The target is the putative F420H(2)-dependent quinone reductase Mb1584 from Mycobacterium bovis.

Target sequence: MPLSGEYAPSPLDWSREQADTYMKSGGTEGTQLQGKPVILLTTVGAKTGKLRKTPLMRVEHDGQYAIVASLGGAPKNPVWYHNVVKNPRVELQDGTVTGDYDAREVFGDEKAIWWQRAVAVWPDYASYQTKTDRQIPVFVLTPVRAGG

Starting minibinder sequence: MKKKKKEKLLKKLEEKFENLKEFDEALDIYFKSGGKEPTPLFSYLKRHGLDMDAGAAVEYLNNIMNELDDMIEEVKEELKR

Predicted complex (target, then binder):
């Protein structure tokens, strides 16, 4: 089922403006951070049921995406991690293309493969892991088929 | 939680939110300058044990402010009951 609900914009003006520009331009503006492409992730808020939109680094391979709960190496997982755990159906906008995905947290060898792909896109991920004792979670997003 | 405790918690959450929101303008200046203008944000984060690049700092501030926004809304709804 497609995501539905009230959009809860970020109270941080900078982040809200990037997400709104990305969404409202149809993916032709606001699609980069520090020169690297980002995707726009939509999750259902675990507490509020409202939709939150988060720009994240674009990590794509063969139609699947990885999203990395690094939060720059901070000691706690980001709020969107908990949103995805509670409701693994997410929306992902990649430029002009938007679709629904099912998120699955990965571990072991599969995580190692996707971690390498993430580091290839954004090398600082390796540095972030050195700054925290938590194991930085990685989800793999698989497209939802039409009607499913 | 009793009403007085919730009111005290709300004030604390709102104070933290307002302190962090002050970095909104600093982020705008930093990114519009292409990273050429210094900003107190990174020094602030480093003092709190967070040595972050600009992208990470944006993600971190956005995350904390979203969390505070949700908590503030929850406490306000509880106070109306």
């Amino acid at each position: 089922m497609p995501l539905s609900g009230e959009y809860a914009p970020s109270p941080l003006d900078w982040s809200r403006e990037q997400a709104d520009t990305y969404m409202k331009s149809g993916g032709t503006e606001g699609t980069q951070l520090q020169g690297k492409p980002v995707i726009l992730l939509t999750t259902v808020g675990a507490k509020t049921g409202k939709l939150r939109k988060t720009p994240l680094m674009r990590v794509e391979h063969d139609g699947q995406y990885a999203i990395v709960a690094s939060l720059g190496g901070a000691p706690k997982n980001p709020v969107w991690y908990h949103n995805v755990v509670k409701n693994p159906r997410v929306e992902l906008q990649d430029g002009t293309v938007t679709g629904d995905y099912d998120a699955r947290e990965v571990f072991g060898d599969e995580k190692a493969i996707w971690w390498q792909r993430a580091v290839a896109v954004w090398p600082d991920y390796a540095s972030y892991q050195t700054k925290t004792d938590r194991q930085i979670p990685v989800f793999v997003l698989t497209p939802v088929r039409a009607g499913g | 939680m009793k009403k007085k405790k919730k009111e005290k918690l709300l004030k604390k959450l709102e104070e933290k939110f307002e302190n962090l929101k002050e970095f909104d303008e600093a982020l705008d200046i930093y990114f519009k300058s292409g990273g050429k203008e210094p900003t107190p944000l990174f020094s602030y984060l480093k003092r709190h044990g967070l040595d972050m690049d600009a992208g990470a700092a944006v993600e971190y501030l956005n995350n904390i402010m979203n969390e505070l926004d949700d908590m503030i809304e929850e406490v306000k709804e509880e106070l109306k009951r």

Every structure and outcome described here comes from computational prediction, and no binding has been measured.

Step 1. Binder Asp24 rests against target Leu12 and Asp13 and hydrogen-bonds to the backbone of Asp13 and Trp14. Binder Asp28, Ala54 and Glu74 graze target Trp14, Gln34 and Lys47, respectively. What follows from p.Asp24Leu, p.Asp28Met, p.Ala54His and p.Glu74Ile?

Prediction: The modelled interface deteriorates sharply, so the starting design remains the reference, meaning the best design so far. The variant cannot be placed reliably. Leucine cannot make Asp24's side-chain hydrogen bonds, which may contribute.

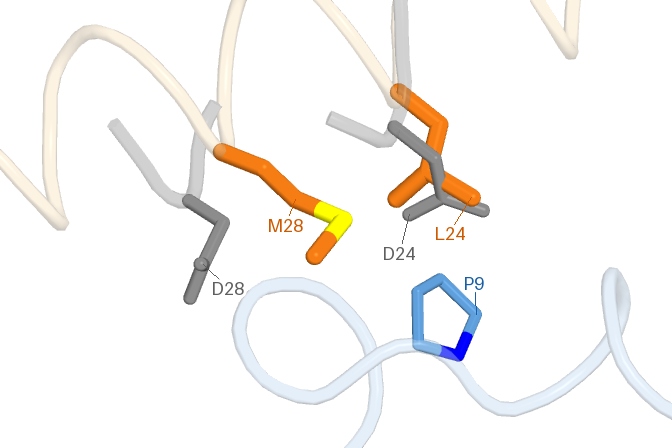
The p.Asp24Leu and p.Asp28Met sites with target Pro9, the old binder overlaid on the new pose (old side chains gray, new ones orange, target residues blue). Here and below, any dashes link polar atoms that lie close in one sampled model; the text follows the consensus of the predictions, so the two can differ.

Step 2. The backbone of binder Gly55 hydrogen-bonds to target Gln34, while binder Asn66 hydrogen-bonds to target Ser10 and touches Arg52. How do p.Gly55Val and p.Asn66Val fare?

Prediction: Predicted affinity increases greatly, and both replacements enter the reference. Val55 nestles against target Leu33, Gln34, Met57 and Trp122, and Val66 against target Arg52 and Val79. Covering a mostly nonpolar patch that glycine cannot fill is a plausible reason, although neither valine is tested alone.

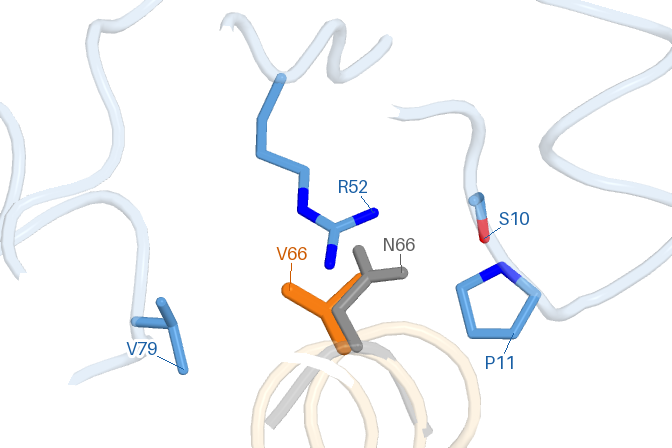
The p.Asn66Val site with target Ser10, Pro11, Arg52 and Val79.

Step 3. Binder Asp51 forms a salt bridge with target Lys131. Binder Asp53 and Ala56 touch target Tyr128, the aspartate with a hydrogen bond, and binder Asn62 hydrogen-bonds to target Ser10. What do p.Asp51Phe, p.Asp53Tyr, p.Ala56Tyr and p.Asn62Gln do?

Prediction: The calculation strongly disfavors the set, and the reference stands. No dependable pose emerges. The aromatic rings may crowd the site while removing useful polar contacts.

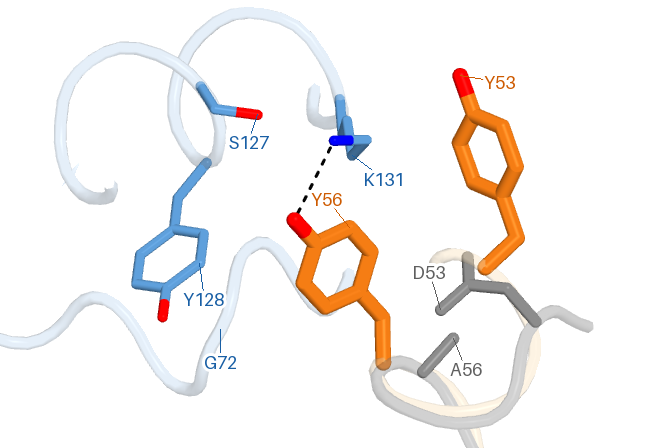
The p.Ala56Tyr and p.Asp53Tyr sites with target Gly72, Ser127, Tyr128 and Lys131, the old binder overlaid on the new pose.

Step 4. Binder Phe31 lies against target Trp14, Leu33 and Gln34. What is the effect of p.Phe31Trp?

Prediction: Predicted binding is essentially unchanged, and Phe31 stays. Tryptophan meets the same target residues, suggesting that the smaller ring already covers this patch adequately.

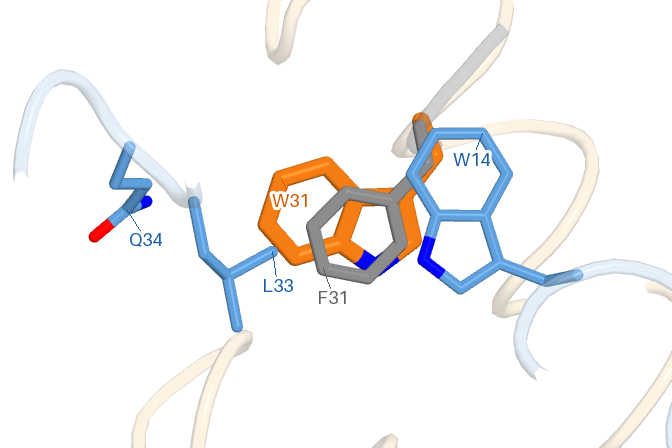
The p.Phe31Trp site with target Trp14, Leu33 and Gln34.

Step 5. Binder Ala56 and Val58 touch target Tyr128 and Trp14, respectively, while binder Asp70 and Glu73 form salt bridges with target Arg52 and Lys50. What happens with p.Ala56Arg, p.Val58Met, p.Asp70Ile and p.Glu73Asp?

Prediction: The modelled interface holds about level, and the reference is kept. Arg56 hydrogen-bonds to the backbone of target Gly72 but approaches the like-charged Lys131, and Met58 reaches target Leu33. Ile70 loses the salt bridge and lies against target Lys47 and Thr48, while Asp73 keeps its bridge. Gains and losses may cancel.

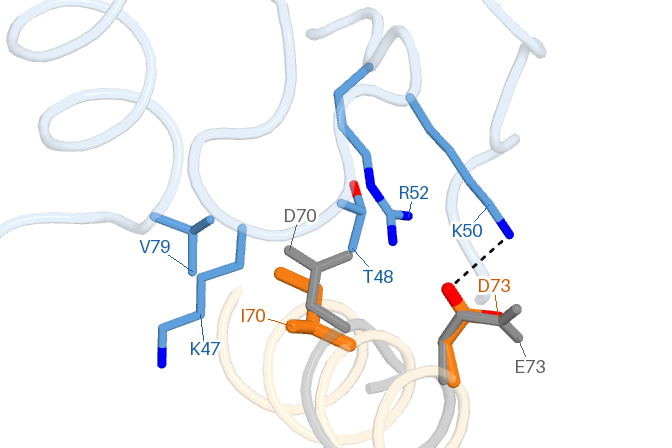
The p.Asp70Ile and p.Glu73Asp sites with target Lys47, Thr48, Lys50 and Arg52.

Step 6. Binder Tyr30 skims target Gln34, and binder Tyr60 leans on target Ala74. How does the design respond to p.Tyr30Asn and p.Tyr60Leu?

Prediction: Predicted affinity decreases steeply, so neither is kept. Asn30 has no lasting target contact, Leu60 touches target Leu71 instead, and binder Asp51 loses its bonds to target Lys131. One or both rings may help position the binder.

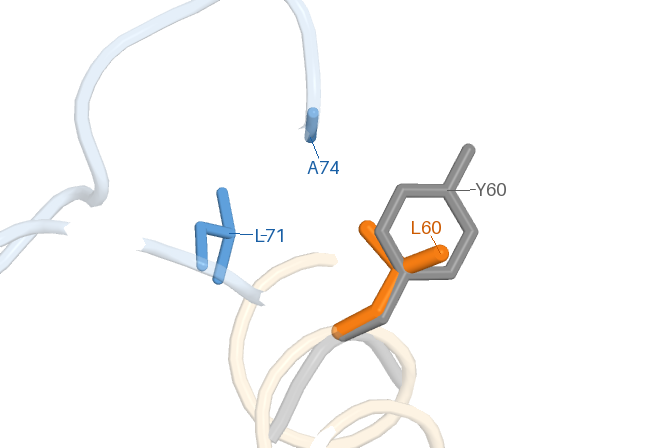
The p.Tyr60Leu site with target Leu71 and Ala74.

Step 7. Binder Phe31 and Val55 cover the target patch around Leu33. Binder Asn63 touches target Leu71 and Pro78 and hydrogen-bonds to the Val79 backbone, and binder Asp70 pairs with target Arg52. What comes of p.Phe31Thr, p.Val55Thr, p.Asn63Phe and p.Asp70Glu?

Prediction: This combination is expected to hurt badly and is dropped. Its placement is too uncertain to assign contacts. Reduced nonpolar coverage and the removal of Asn63's amide are both possible causes.

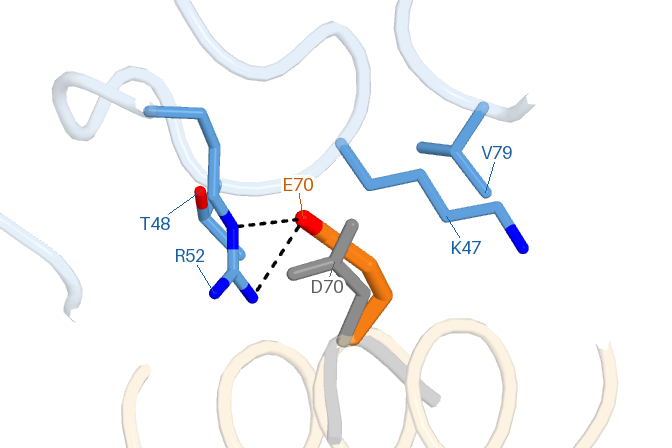
The p.Asp70Glu site with target Lys47, Thr48, Arg52 and Val79.

Step 8. Binder Tyr30 lightly contacts target Gln34, and binder Lys32 forms a salt bridge with target Glu17. What results from p.Tyr30His and p.Lys32Asn?

Prediction: Predicted binding is slightly reduced, leaving the reference in place. His30 still brushes target Gln34, but Asn32 finds no steady partner. The lost charge pair may explain the small cost.

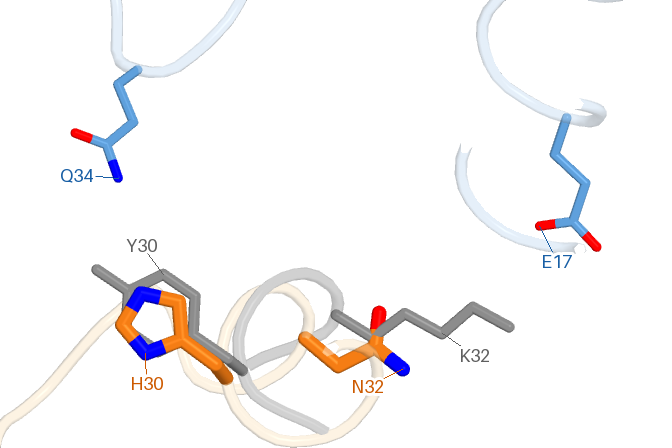
The p.Lys32Asn and p.Tyr30His sites with target Glu17 and Gln34.

Step 9. Binder Leu61, in the third helix, sits against target Leu12. What does p.Leu61Ala do?

Prediction: The modelled interface improves, and Ala61 joins the reference. It still touches target Leu12, as binder Leu27 now does, and binder Asp24 regains a hydrogen bond to the backbone of target Asp13. The smaller side chain may let the first helix settle closer.

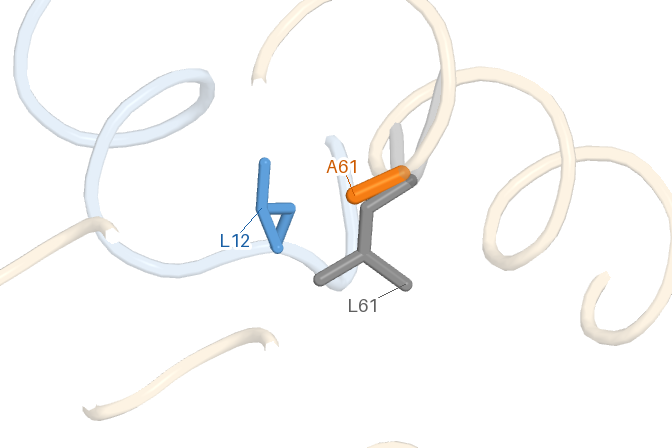
The p.Leu61Ala site with target Leu12.

Step 10. Binder Glu73 makes a salt bridge with target Lys50. How does p.Glu73Asp fare alone?

Prediction: Predicted affinity hardly moves, and the reference stands. The shorter acid only grazes target Lys50, so this bridge seems to contribute little.

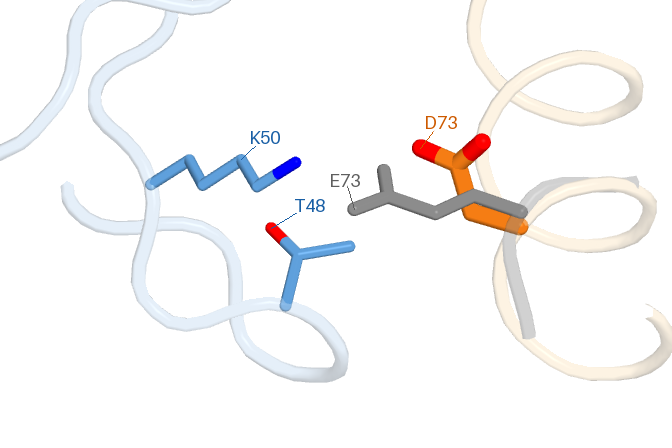
The p.Glu73Asp site with target Thr48 and Lys50.

Step 11. Binder Phe31 contacts target Trp14 and Leu33, and binder Ala61 contacts target Leu12. What follows from p.Phe31Arg and p.Ala61Leu?

Prediction: The pair is neither favored nor disfavored by the calculation and is not adopted. Arg31 keeps target Trp14 and gains a salt bridge to Glu17, while Leu61 touches target Leu12. Because leucine reverses the gain of step 9, the arginine may be compensating.

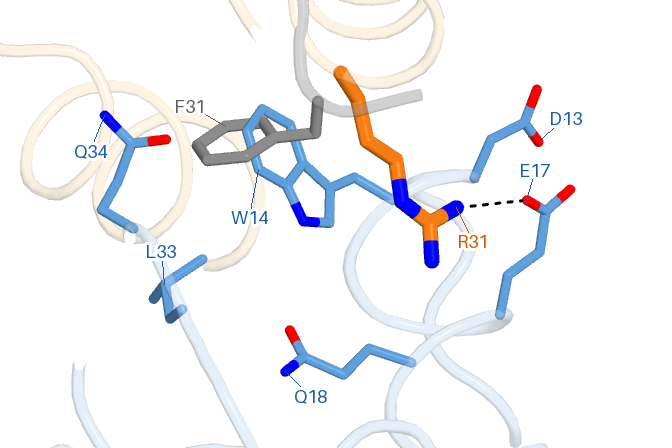
The p.Phe31Arg site with target residues including Trp14, Glu17 and Leu33.

Step 12. Binder Val55 sits among target Leu33, Gln34, Met57 and Trp122, and binder Asn63 hydrogen-bonds to the backbone of target Val79. What happens with p.Val55Tyr and p.Asn63Ile?

Prediction: Predicted binding is greatly reduced, and both are discarded. Tyr55 keeps much the same neighbors. Ile63 touches target Leu71, Pro78, Val79 and Trp80 but lacks the hydrogen bond. That loss or tyrosine's bulk could be responsible.

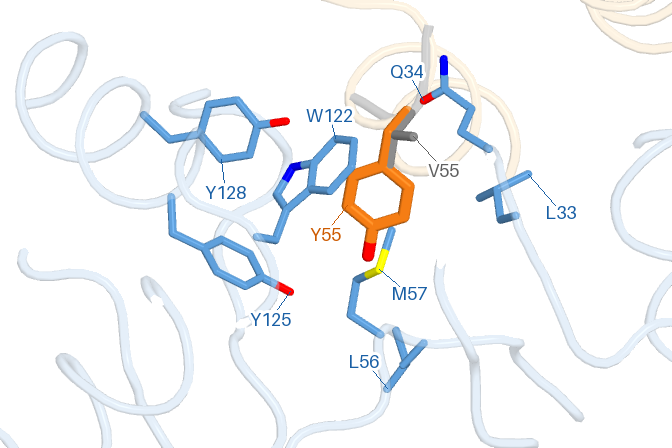
The p.Val55Tyr site with target residues including Leu33, Gln34, Met57 and Trp122.

Step 13. Target Glu17 lies near the like-charged binder Asp28 and pairs with binder Lys32. Binder Asp51 pairs with target Lys131, and binder Asn62 hydrogen-bonds to target Ser10. What do p.Asp28Leu, p.Lys32His, p.Asp51Thr and p.Asn62Val bring?

Prediction: The modelled interface deteriorates, so the reference holds. Leu28 meets target Asp13 and Trp14, His32 hydrogen-bonds to target Glu17, Thr51 scarcely reaches target Lys131, and Val62 touches target Leu12. The new packing apparently fails to repay the lost salt bridges and hydrogen bonds.

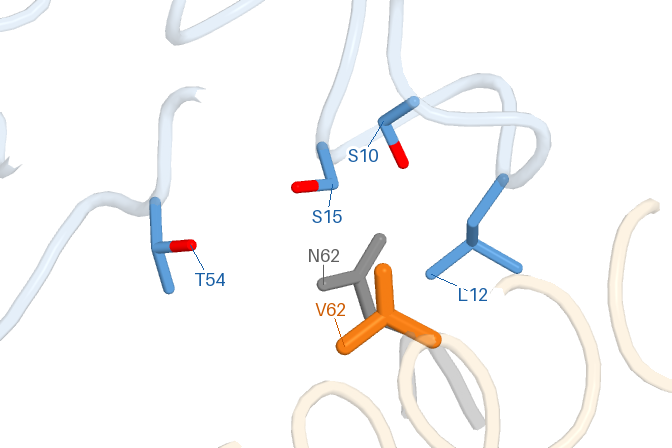
The p.Asn62Val site with target Ser10, Leu12, Ser15 and Thr54.

Step 14. Binder Asp28 is near target Glu17, and binder Val55 covers the patch around target Met57. Binder Asn63 bonds to the backbone of target Val79, and binder Asp69 touches target Pro11 and pairs with Arg52. How do p.Asp28Lys, p.Val55Ile, p.Asn63Leu and p.Asp69Trp fare?

Prediction: They are heavily disfavored by the calculation, and none is kept. With no trustworthy pose, contacts cannot explain the result. As in steps 7 and 12, binder positions 55 and 63 change together, so their effects cannot be separated.

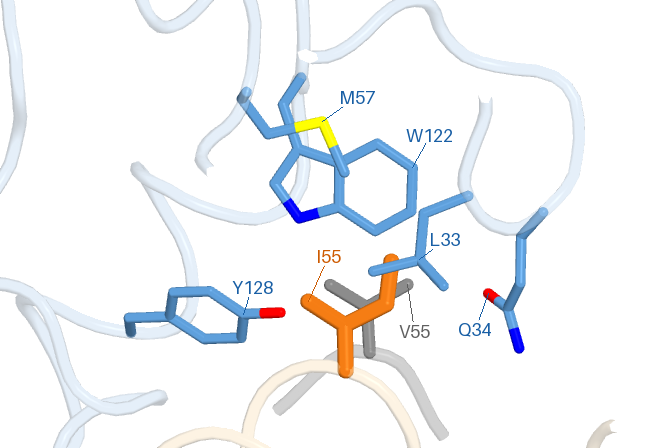
The p.Val55Ile site with target Leu33, Gln34, Met57, Trp122 and Tyr128.

Step 15. Binder Glu73 still pairs with target Lys50. What is the effect of p.Glu73Thr?

Prediction: It is expected to make little difference, and Glu73 stays. Threonine only brushes target Thr48 and Lys50, again suggesting that the bridge is dispensable.

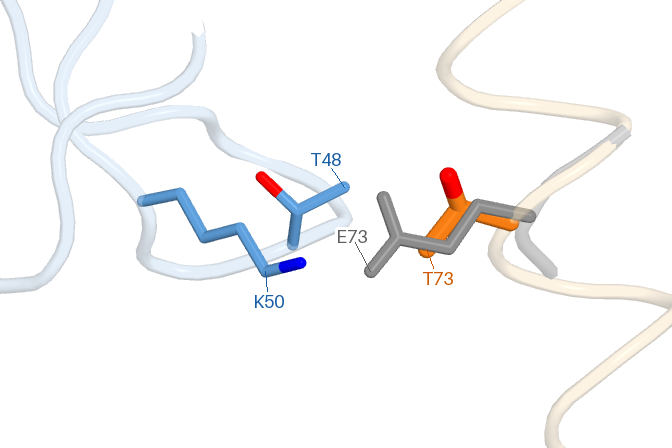
The p.Glu73Thr site with target Thr48 and Lys50.

Step 16. Binder Asp24 touches target Leu12 and bonds to the backbone of the like-charged Asp13. Binder Met71 has no stable target contact, while binder Glu73 pairs with target Lys50 and binder Glu74 grazes target Lys47. What results from p.Asp24Asn, p.Met71Glu, p.Glu73Asp and p.Glu74Val?

Prediction: Predicted affinity increases slightly, and all four enter the reference. Asn24 keeps the backbone bond and adds a hydrogen bond to the side chain of target Asp13. Glu71 skims target Lys47, Val74 rests against it, and Asp73 touches target Thr48 while pairing with Lys50. Relief of charge repulsion at position 24 may contribute, but this is not isolated.

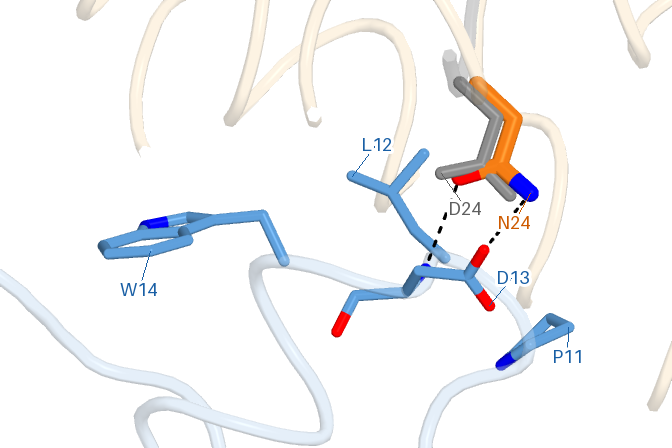
The p.Asp24Asn site with target Pro11, Leu12, Asp13 and Trp14.

The design from step 16 is the best overall, with a confidently modelled interface and predicted binding greatly improved over the start. It carries p.Asp24Asn, p.Gly55Val, p.Leu61Ala, p.Asn66Val, p.Met71Glu, p.Glu73Asp and p.Glu74Val.

Final sequence: MKKKKKEKLLKKLEEKFENLKEFNEALDIYFKSGGKEPTPLFSYLKRHGLDMDAVAAVEYANNIMVELDDEIDVVKEELKR

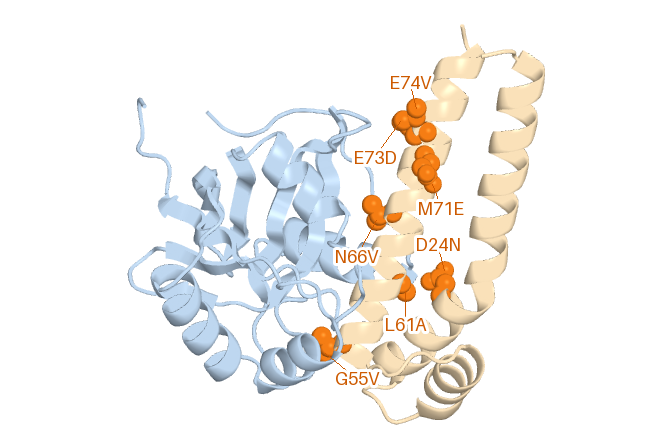
The whole final complex, with the target pale blue, the binder pale orange and side chains that differ from the start as orange spheres.

The predictions favor compact nonpolar side chains along the binder's third helix. Valines at 55 and 66, facing the target's Leu33, Met57 and Trp122 patch and its Arg52 and Val79, together give the largest gain. Alanine at 61 suits target Leu12. Binder position 31 covers target Trp14 about equally well with phenylalanine or tryptophan.

Around this packing, the favored designs keep polar partners. Binder asparagines at 24, 62 and 63 hydrogen-bond to target Asp13, Ser10 and the Val79 backbone, and binder Asp53 to target Tyr128. Binder Lys32 and Asp51 pair with target Glu17 and Lys131, and binder Asp69 with target Arg52. Support for these comes from combined replacements, whereas single replacements show position 73 to be tolerant.

The predictions disfavor sets that swap these polar anchors for nonpolar groups, load binder positions 51 to 56 with aromatic rings, replace Val55 and Asn63 together, or remove the rings of both Tyr30 and Tyr60.